Client: How does a nanobody grip a surface that mixes exposed strand backbone, acidic side chains and aromatic patches? My target is a bacterial MaoC-like domain-containing protein.

Target sequence: MQFIAWGGIVAGIASFRFSDLSEGQEFAFDVAIRAEDIDTYARVSGDVSPLHMDAAFAKQRGFRGRVAHGGLLGAYISRMVGVHCPGQNALLQALDLKFLKPFYEGDTAHVTAQVDMLSAATQVMVLKVQITDASTGQVHVRGKAQVGFTRSIGE

Starting nanobody: QVQLQESGGGLVMTGGSLRLSCAVSGRTKILNVLAWFRQAPGKEREFVSGMILHDGSTYSADSVKDRFTISRDKTKNTVYLQMNSLKPEDTAVYYCAAPTRLSADLQLLLRSKWYWGQGTQVTVSS

Backbone model:
């Protein structure tokens, strides 16, 4: 009970300032990839390609079933940046991802970030990011996010 | 990587006070959170108090929040647990611990690797 409540305090939207961060700090969350998430991403993005929407089509092409959009996986990196590290002060400036293996509906994605570089002159952070399959531990996505920091006017 | 070493345990009478120390060494700047846990004989390890290192905010278990205070000395890389008004039910081995990754998901946080100290015994006699 008490550890859960303390975890809830840590689980809010983070507010790291640039000066609060150090190289090597790590952050993680899990997300279950549901059919409805793929459907919602297709609706929002317009990417209705049958690789994502039609399991029979995907299976004919050698995939296990409906393939999650690479863009949806990028959205999980956006969550890492905007919620966890650095959180509310974040401005995502660049995202470079390599998609090494597909994710499917029903998979659980383990999303991680590590502070790779901090530039005091520019107030820019680079995160090394990965998305691994929670069941196998294999890396399916890796890359980097370049993150700037915003401030309230008058601070 | 990161090493944690507790000290300051001992025997104390009911109503007394102790201050536990956790010396942190190694790659200390990678840590986000430091916490104290305790384990009494025959019981599961339980959370006592924790600190978010970048802003100094703290949270303590309800059973100790009015009596225990967590604090930090950045110059010595040391975190303290001030324990006042000690009771026999506070008797336990106290551990300093830090998760390797910060996670909003409690199950993921619990399953993640933690750095643990060796523990220090606190015994409160009546």
């Amino acid at each position: 009970m008490q550890f859960i409540a303390w975890g809830g305090i840590v689980a809010g939207i983070a507010s790291f300032r640039f000066s609060d961060l150090s190289e090597g700090q790590e952050f993680a969350f899990d997300v279950a990839i549901r059919a409805e998430d793929i459907d919602t991403y297709a609706r929002v993005s317009g990417d209705v390609s049958p690789l994502h929407m039609d399991a029979a089509f995907a299976k004919q092409r050698g995939f296990r079933g409906r393939v999650a959009h690479g863009g949806l996986l990028g959205a999980y990196i956006s969550r890492m940046v905007g919620v966890h590290c650095p959180g509310q002060n974040a401005l995502l400036q660049a995202l470079d991802l390599k998609f090494l293996k597909p994710f499917y509906e029903g998979d659980t994605a383990h999303v991680t970030a590590q502070v790779d570089m901090l530039s005091a002159a520019t107030q820019v952070m680079v995160l090394k990011v990965q998305i691994t399959d929670a069941s196998t531990g294999q890396v399916h996505v890796r890359g980097k996010a370049q993150v700037g920091f915003t401030r309230s006017i008058g601070e | 990587q990161v090493q944690l070493q507790e000290s300051g345990g001992g025997l104390v009478m009911t109503g007394g006070s102790l201050r536990l120390s956790c010396a942190v060494s190694g790659r200390t700047k990678i840590l986000n959170v430091l916490a104290w846990f305790r384990q009494a004989p025959g019981k599961e390890r339980e959370f006592v108090s924790g600190m978010i290192l970048h802003d100094g905010s703290t949270y303590s278990a309800d059973s100790v929040k009015d009596r225990f205070t967590i604090s930090r000395d950045k110059t010595k890389n040391t975190v303290y647990l001030q324990m006042n008004s000690l009771k026999p039910e506070d008797t336990a081995v106290y551990y300093c611990a830090a998760p390797t990754r910060l996670s909003a998901d409690l199950q993921l946080l619990l399953r993640s690797k933690w750095y643990w100290g060796q523990g220090t015994q606190v015994t409160v006699s009546s």

Consultant: It has to pair backbone with backbone, accommodate the charges and cover the rings. The starting design lays CDR1 and CDR3 along the target's stretch from G24 to D30, with CDR2 near I9 and F16. Numbering is sequential along each chain, with no antibody scheme. Every structure and outcome here is computed, and none is measured in an assay.

Client: The binder's H54, in CDR2, rests against the target's F16 and D20. Does H54G improve binding over the starting design?

Consultant: No, predicted binding declines, and the variant has no reliable docking position. Glycine probably leaves that patch uncovered and loosens the loop.

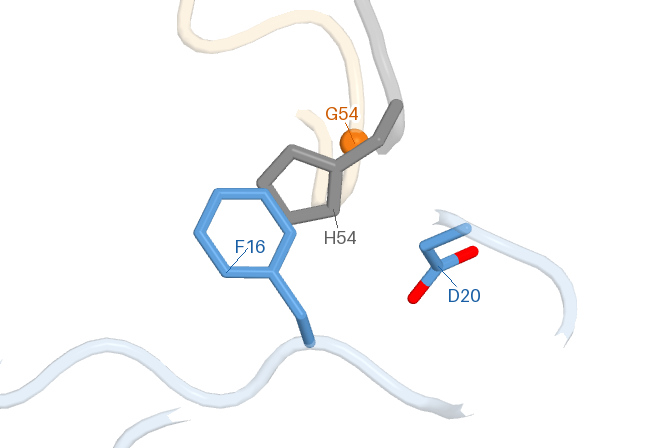
H54G near the target's F16 and D20, with the old side chain gray, the new residue orange and target residues blue. Throughout, dashed lines are the polar contacts of just the one model drawn; a bond that most other predictions lack is treated as absent in the text.

Client: Also in CDR2, I52 touches the target's I9. If we introduce I52P, should we expect an improvement?

Consultant: No, expect a decline. The complex is too uncertain to read, but proline may bend the loop and spoil the nonpolar contact.

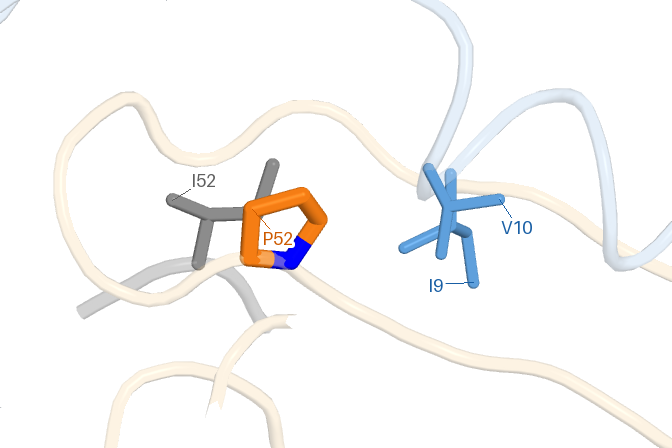
I52P with the target's I9 and V10.

Client: L102 in CDR3 contacts the target's V10 and F27, and its backbone hydrogen-bonds with E26 and A28. Is L102F bad news?

Consultant: It is predicted to be neither good nor bad. Phenylalanine keeps those contacts, though elsewhere the binder's F37 loses the target's F3 and its H54 loses D20. The spot seems to accept a larger hydrophobe without rewarding it, so leucine stays.

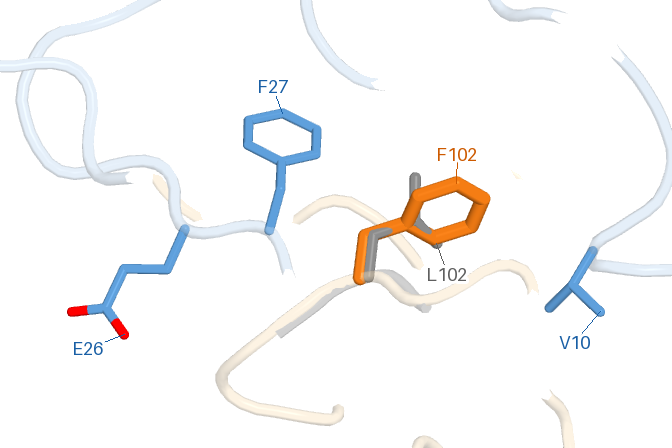
L102F with the target's V10, E26 and F27.

Client: L31 in CDR1 makes a backbone hydrogen bond to the target's Q25. Does the L31W variant show enhanced affinity?

Consultant: No, predicted affinity is diminished, with no dependable binding geometry. A backbone bond doesn't explain a side-chain preference, though the bulky indole might disturb the shape of CDR1.

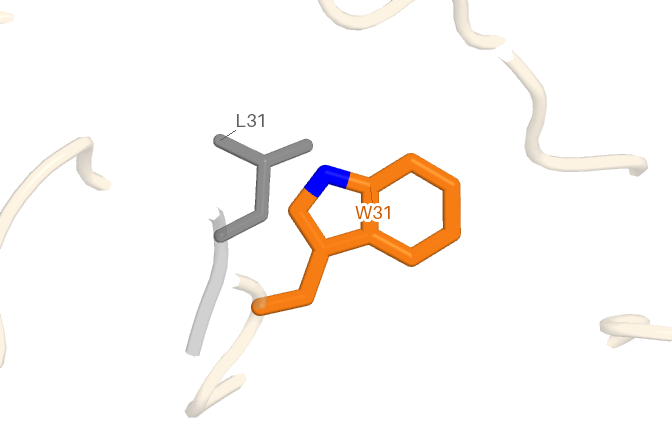
L31W, with no target residue close enough to be drawn.

Client: Back to the binder's H54, beside the target's F16 and D20. How does H54Y compare with the running best, still the starting design?

Consultant: Predicted binding improves. Tyrosine keeps both neighbours, adds contact with the target's S15 and hydrogen-bonds to its backbone, although the binder's N32 loses touch with F27. The longer ring probably brings a hydroxyl within reach of that backbone. H54Y is carried forward.

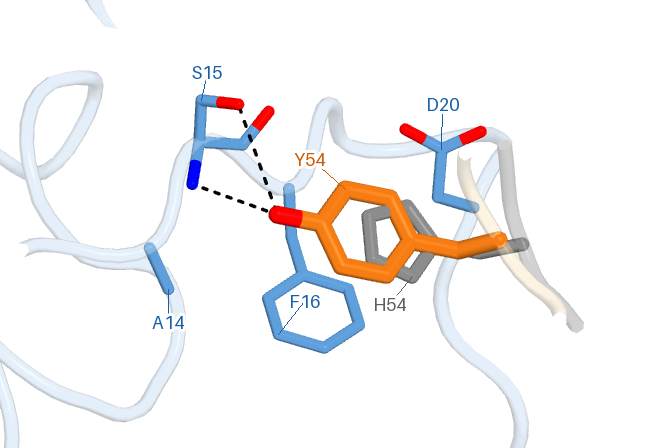
H54Y with the target's A14, S15, F16 and D20.

Client: I30 in CDR1 lies against the target's G24. What should we expect from I30S?

Consultant: Expect a large decline, with no convincing placement on the target. Glycine leaves the target's backbone exposed, and a small polar serine probably covers it poorly.

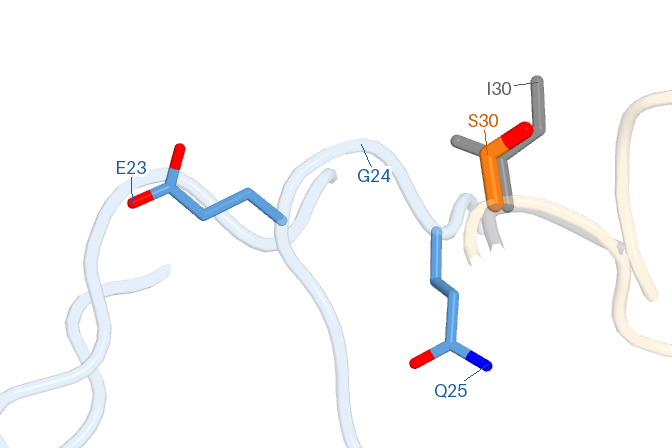
I30S with the target's E23, G24 and Q25.

Client: The binder's Y54 touches the target's S15, F16 and D20 and bonds to the S15 backbone. Is Y54F bad news?

Consultant: Yes, very bad news in the prediction, which no longer settles on a binding mode. Only the hydroxyl is removed, so the hydrogen bond probably matters a great deal.

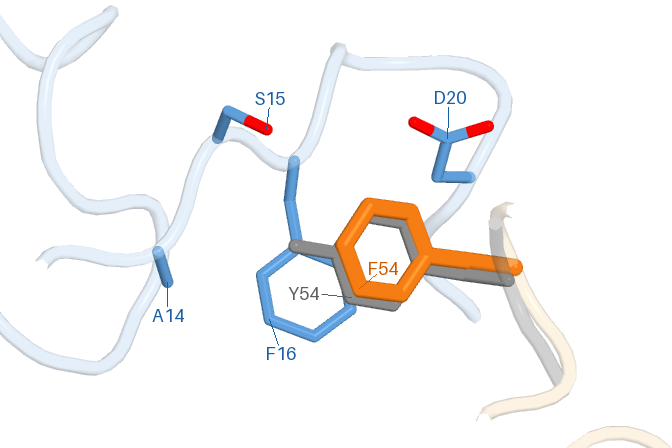
Y54F with the target's A14, S15, F16 and D20.

Client: R101 in CDR3 lies along the target's E26, forms a salt bridge with it and hydrogen-bonds to H110. Does R101E enhance affinity?

Consultant: No, computed affinity is greatly diminished, and the docking becomes uncertain. Reversing the charge likely turns attraction to E26 into repulsion.

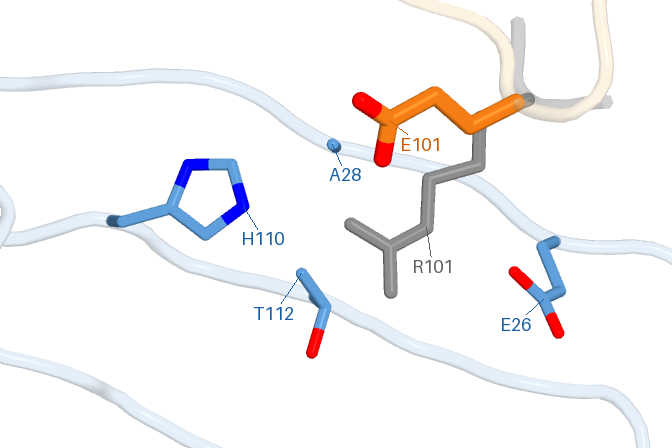
R101E laid onto the earlier design's pose, with the target's E26, A28, H110 and T112.

Client: K29 in CDR1 touches the target's S22. Against the running best, does K29H improve binding?

Consultant: No, predicted binding falls sharply, leaving no trustworthy complex. That modest contact hardly explains it. Histidine is shorter and mostly neutral, so lysine's reach or its charge near the target's acidic E23 may matter.

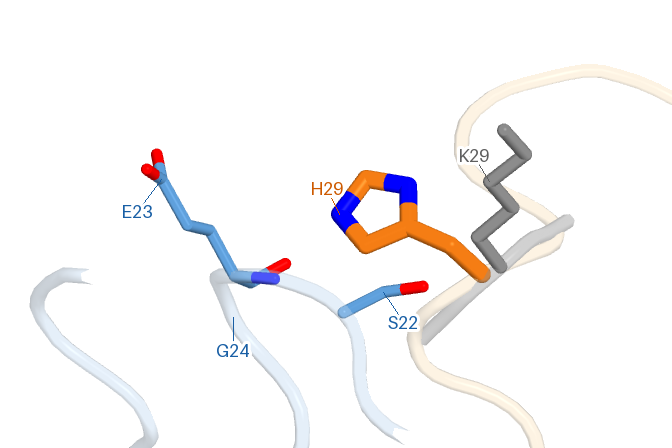
K29H laid onto the earlier design's pose, with the target's S22, E23 and G24.

Client: If Y54M replaces the binder's tyrosine, with its S15 backbone bond and its contacts to F16 and D20, should we expect a gain?

Consultant: No, expect a steep decline, with the binder's position unresolved. Methionine offers nonpolar bulk but neither a rigid ring nor a hydrogen-bond donor, which probably leaves this patch unsatisfied.

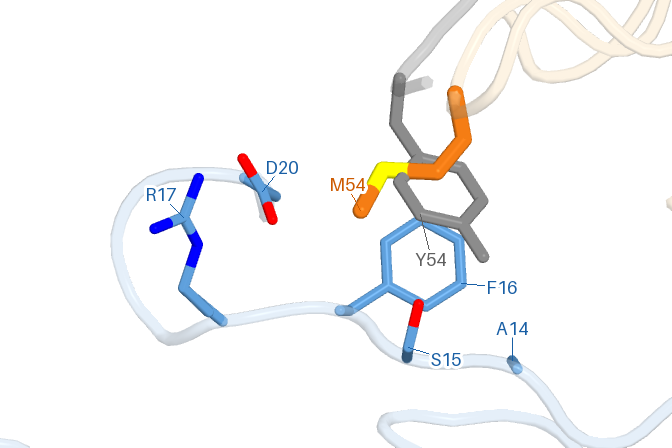
Y54M with the target's A14, S15, F16, R17 and D20.

Client: Is Y54N, at that same tyrosine against the target's S15, F16 and D20, bad news?

Consultant: Yes, the predicted loss is large, again without a credible arrangement. Asparagine can hydrogen-bond but is probably too short. The substitutions here suggest a need for both ring and polar group, which histidine partly supplies and tyrosine supplies best.

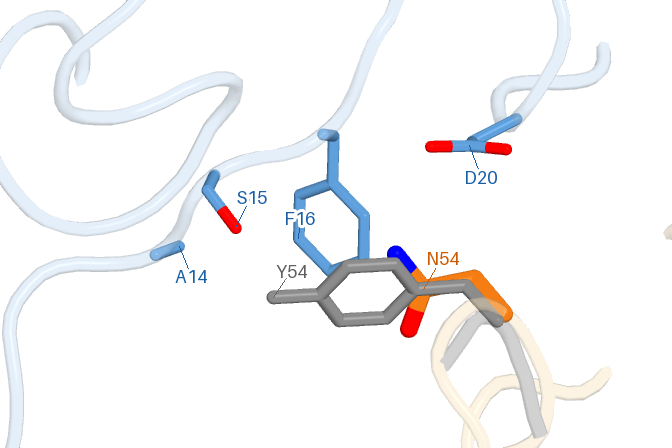
Y54N with the target's A14, S15, F16 and D20.

Client: In the running best, the binder's L102 touches the target's F27 and pairs its backbone with E26 and A28. Does L102G enhance affinity?

Consultant: No, modelled affinity is much diminished, and no clear docking emerges. Glycine could make the same backbone bonds in principle. Since leucine and phenylalanine both serve, a sizeable hydrophobe probably holds this segment in place against F27.

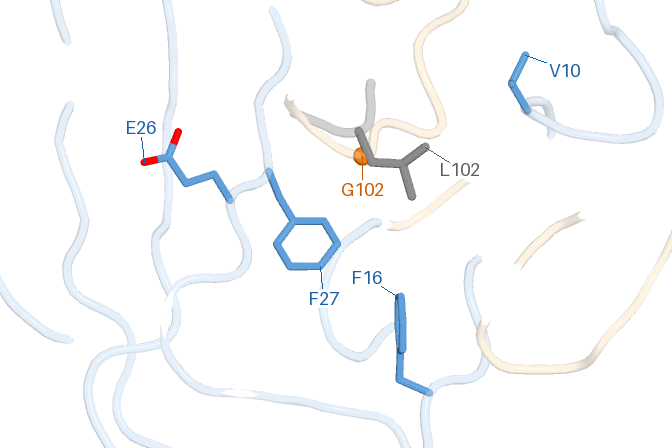
L102G with the target's V10, F16, E26 and F27.

Client: T100 in CDR3 only grazes the target's E26. Does T100K bind better than the running best?

Consultant: Yes, predicted binding improves. Lysine makes real contact with E26, and the binder's N32 regains F27. A longer, positive side chain plausibly suits this acidic neighbour, although no salt bridge to the lysine appears in this variant. T100K joins H54Y.

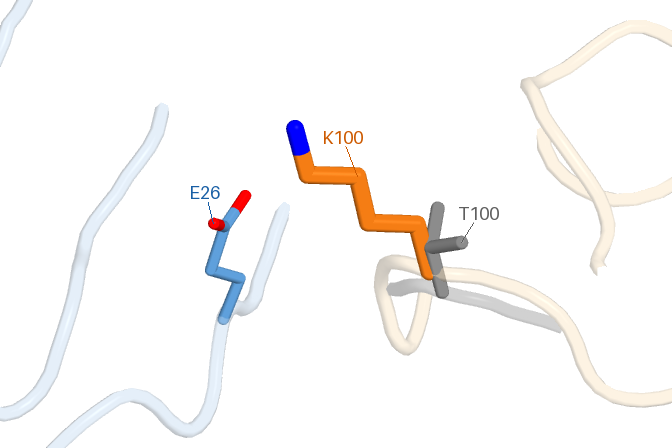
T100K with the target's E26.

Client: L109 in CDR3 sits against the target's W6 and V10. If we introduce L109Q, should we expect an improvement?

Consultant: Yes, an improvement is expected. Glutamine keeps W6 and gives up V10, so the contacts don't explain the gain. Perhaps a polar tip suits a partly exposed position. L109Q is kept too.

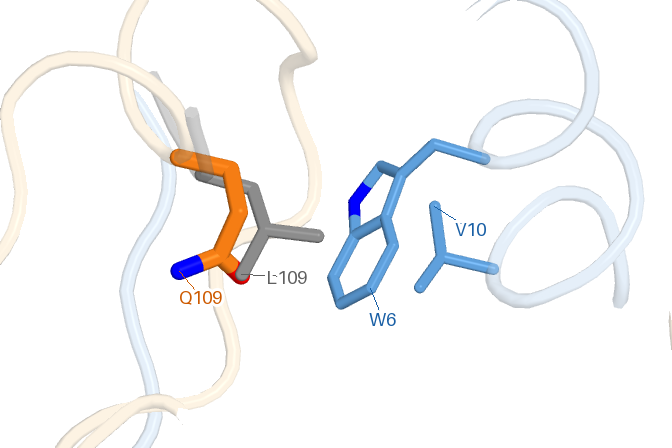
L109Q with the target's W6 and V10.

Client: P99 in CDR3 just brushes the target's W6. Is P99S bad news?

Consultant: No, it is predicted to be good news. Serine has no consistent target contact, but the binder shifts. Its K100 gains a backbone hydrogen bond with E26, its N32 settles against Q25 and its Y59 meets W6. Meanwhile its F47 leaves A5 and I9, and its Y54 loses close contact with S15 apart from the hydrogen bond. Removing proline's constraint probably lets CDR3 pair better with the target's strand. P99S is carried forward.

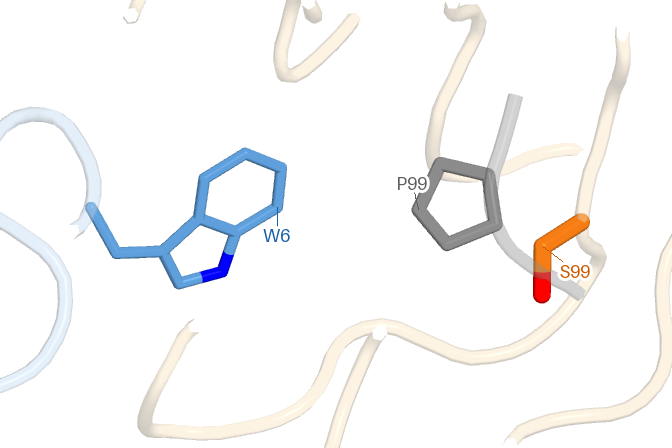
P99S with the target's W6.

Client: The binder's I30 still lies against the target's G24. Does the I30V variant show enhanced affinity?

Consultant: No, predicted affinity is comparable. Valine keeps the G24 contact. Given the result with serine, a branched nonpolar side chain seems to matter more than its exact length. Isoleucine stays.

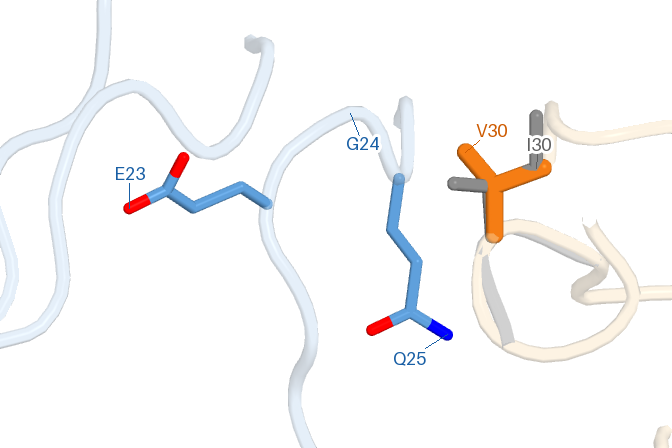
I30V with the target's E23, G24 and Q25.

Client: Which design is best overall?

Consultant: The one carrying H54Y, P99S, T100K and L109Q. It is predicted to bind far better than the starting design, with a confidently modelled interface, though real binding remains unknown.

Final nanobody: QVQLQESGGGLVMTGGSLRLSCAVSGRTKILNVLAWFRQAPGKEREFVSGMILYDGSTYSADSVKDRFTISRDKTKNTVYLQMNSLKPEDTAVYYCAASKRLSADLQLQLRSKWYWGQGTQVTVSS

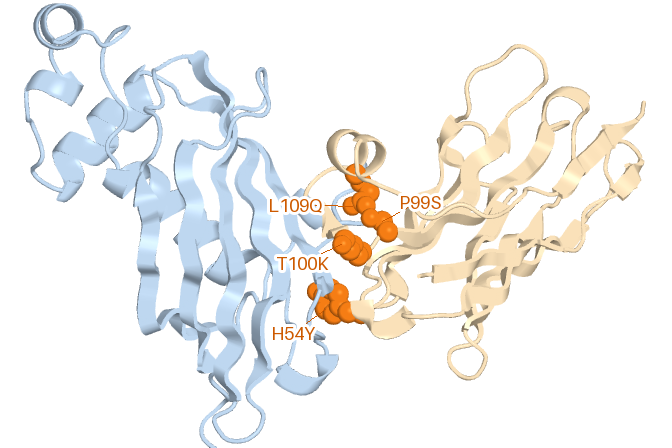
The whole final complex, with the target pale blue, the binder pale orange and side chains that differ from the start as orange spheres.

Client: So what does this target want from a binder?

Consultant: The predictions favor backbone pairing along its exposed strand, with the binder's K100, L102 and A104 bonding to the target's E26 and A28, and L31 and N32 holding Q25. Serine at binder position 99 appears to help that pairing more than proline does. Positive side chains suit the acidic residues: in the final model, K100 and R101 form salt bridges with E26, and R111 with D30, although R111 is never varied.

They also favor leucine or phenylalanine at binder position 102 against the target's F27, isoleucine or valine at 30 over G24, and tyrosine at 54, reaching the S15 backbone beside F16. The target's W6 is surrounded by the binder's V33, F47, I52, Y59, L106 and Q109, with glutamine preferred to leucine at 109.

On the binder, the predictions argue against a negative charge at 101, glycine at 54 or 102, serine at 30 and any replacement for Y54 that lacks its ring or hydroxyl. Proline at 52, tryptophan at 31 and histidine at 29 are also disfavored, for less certain reasons.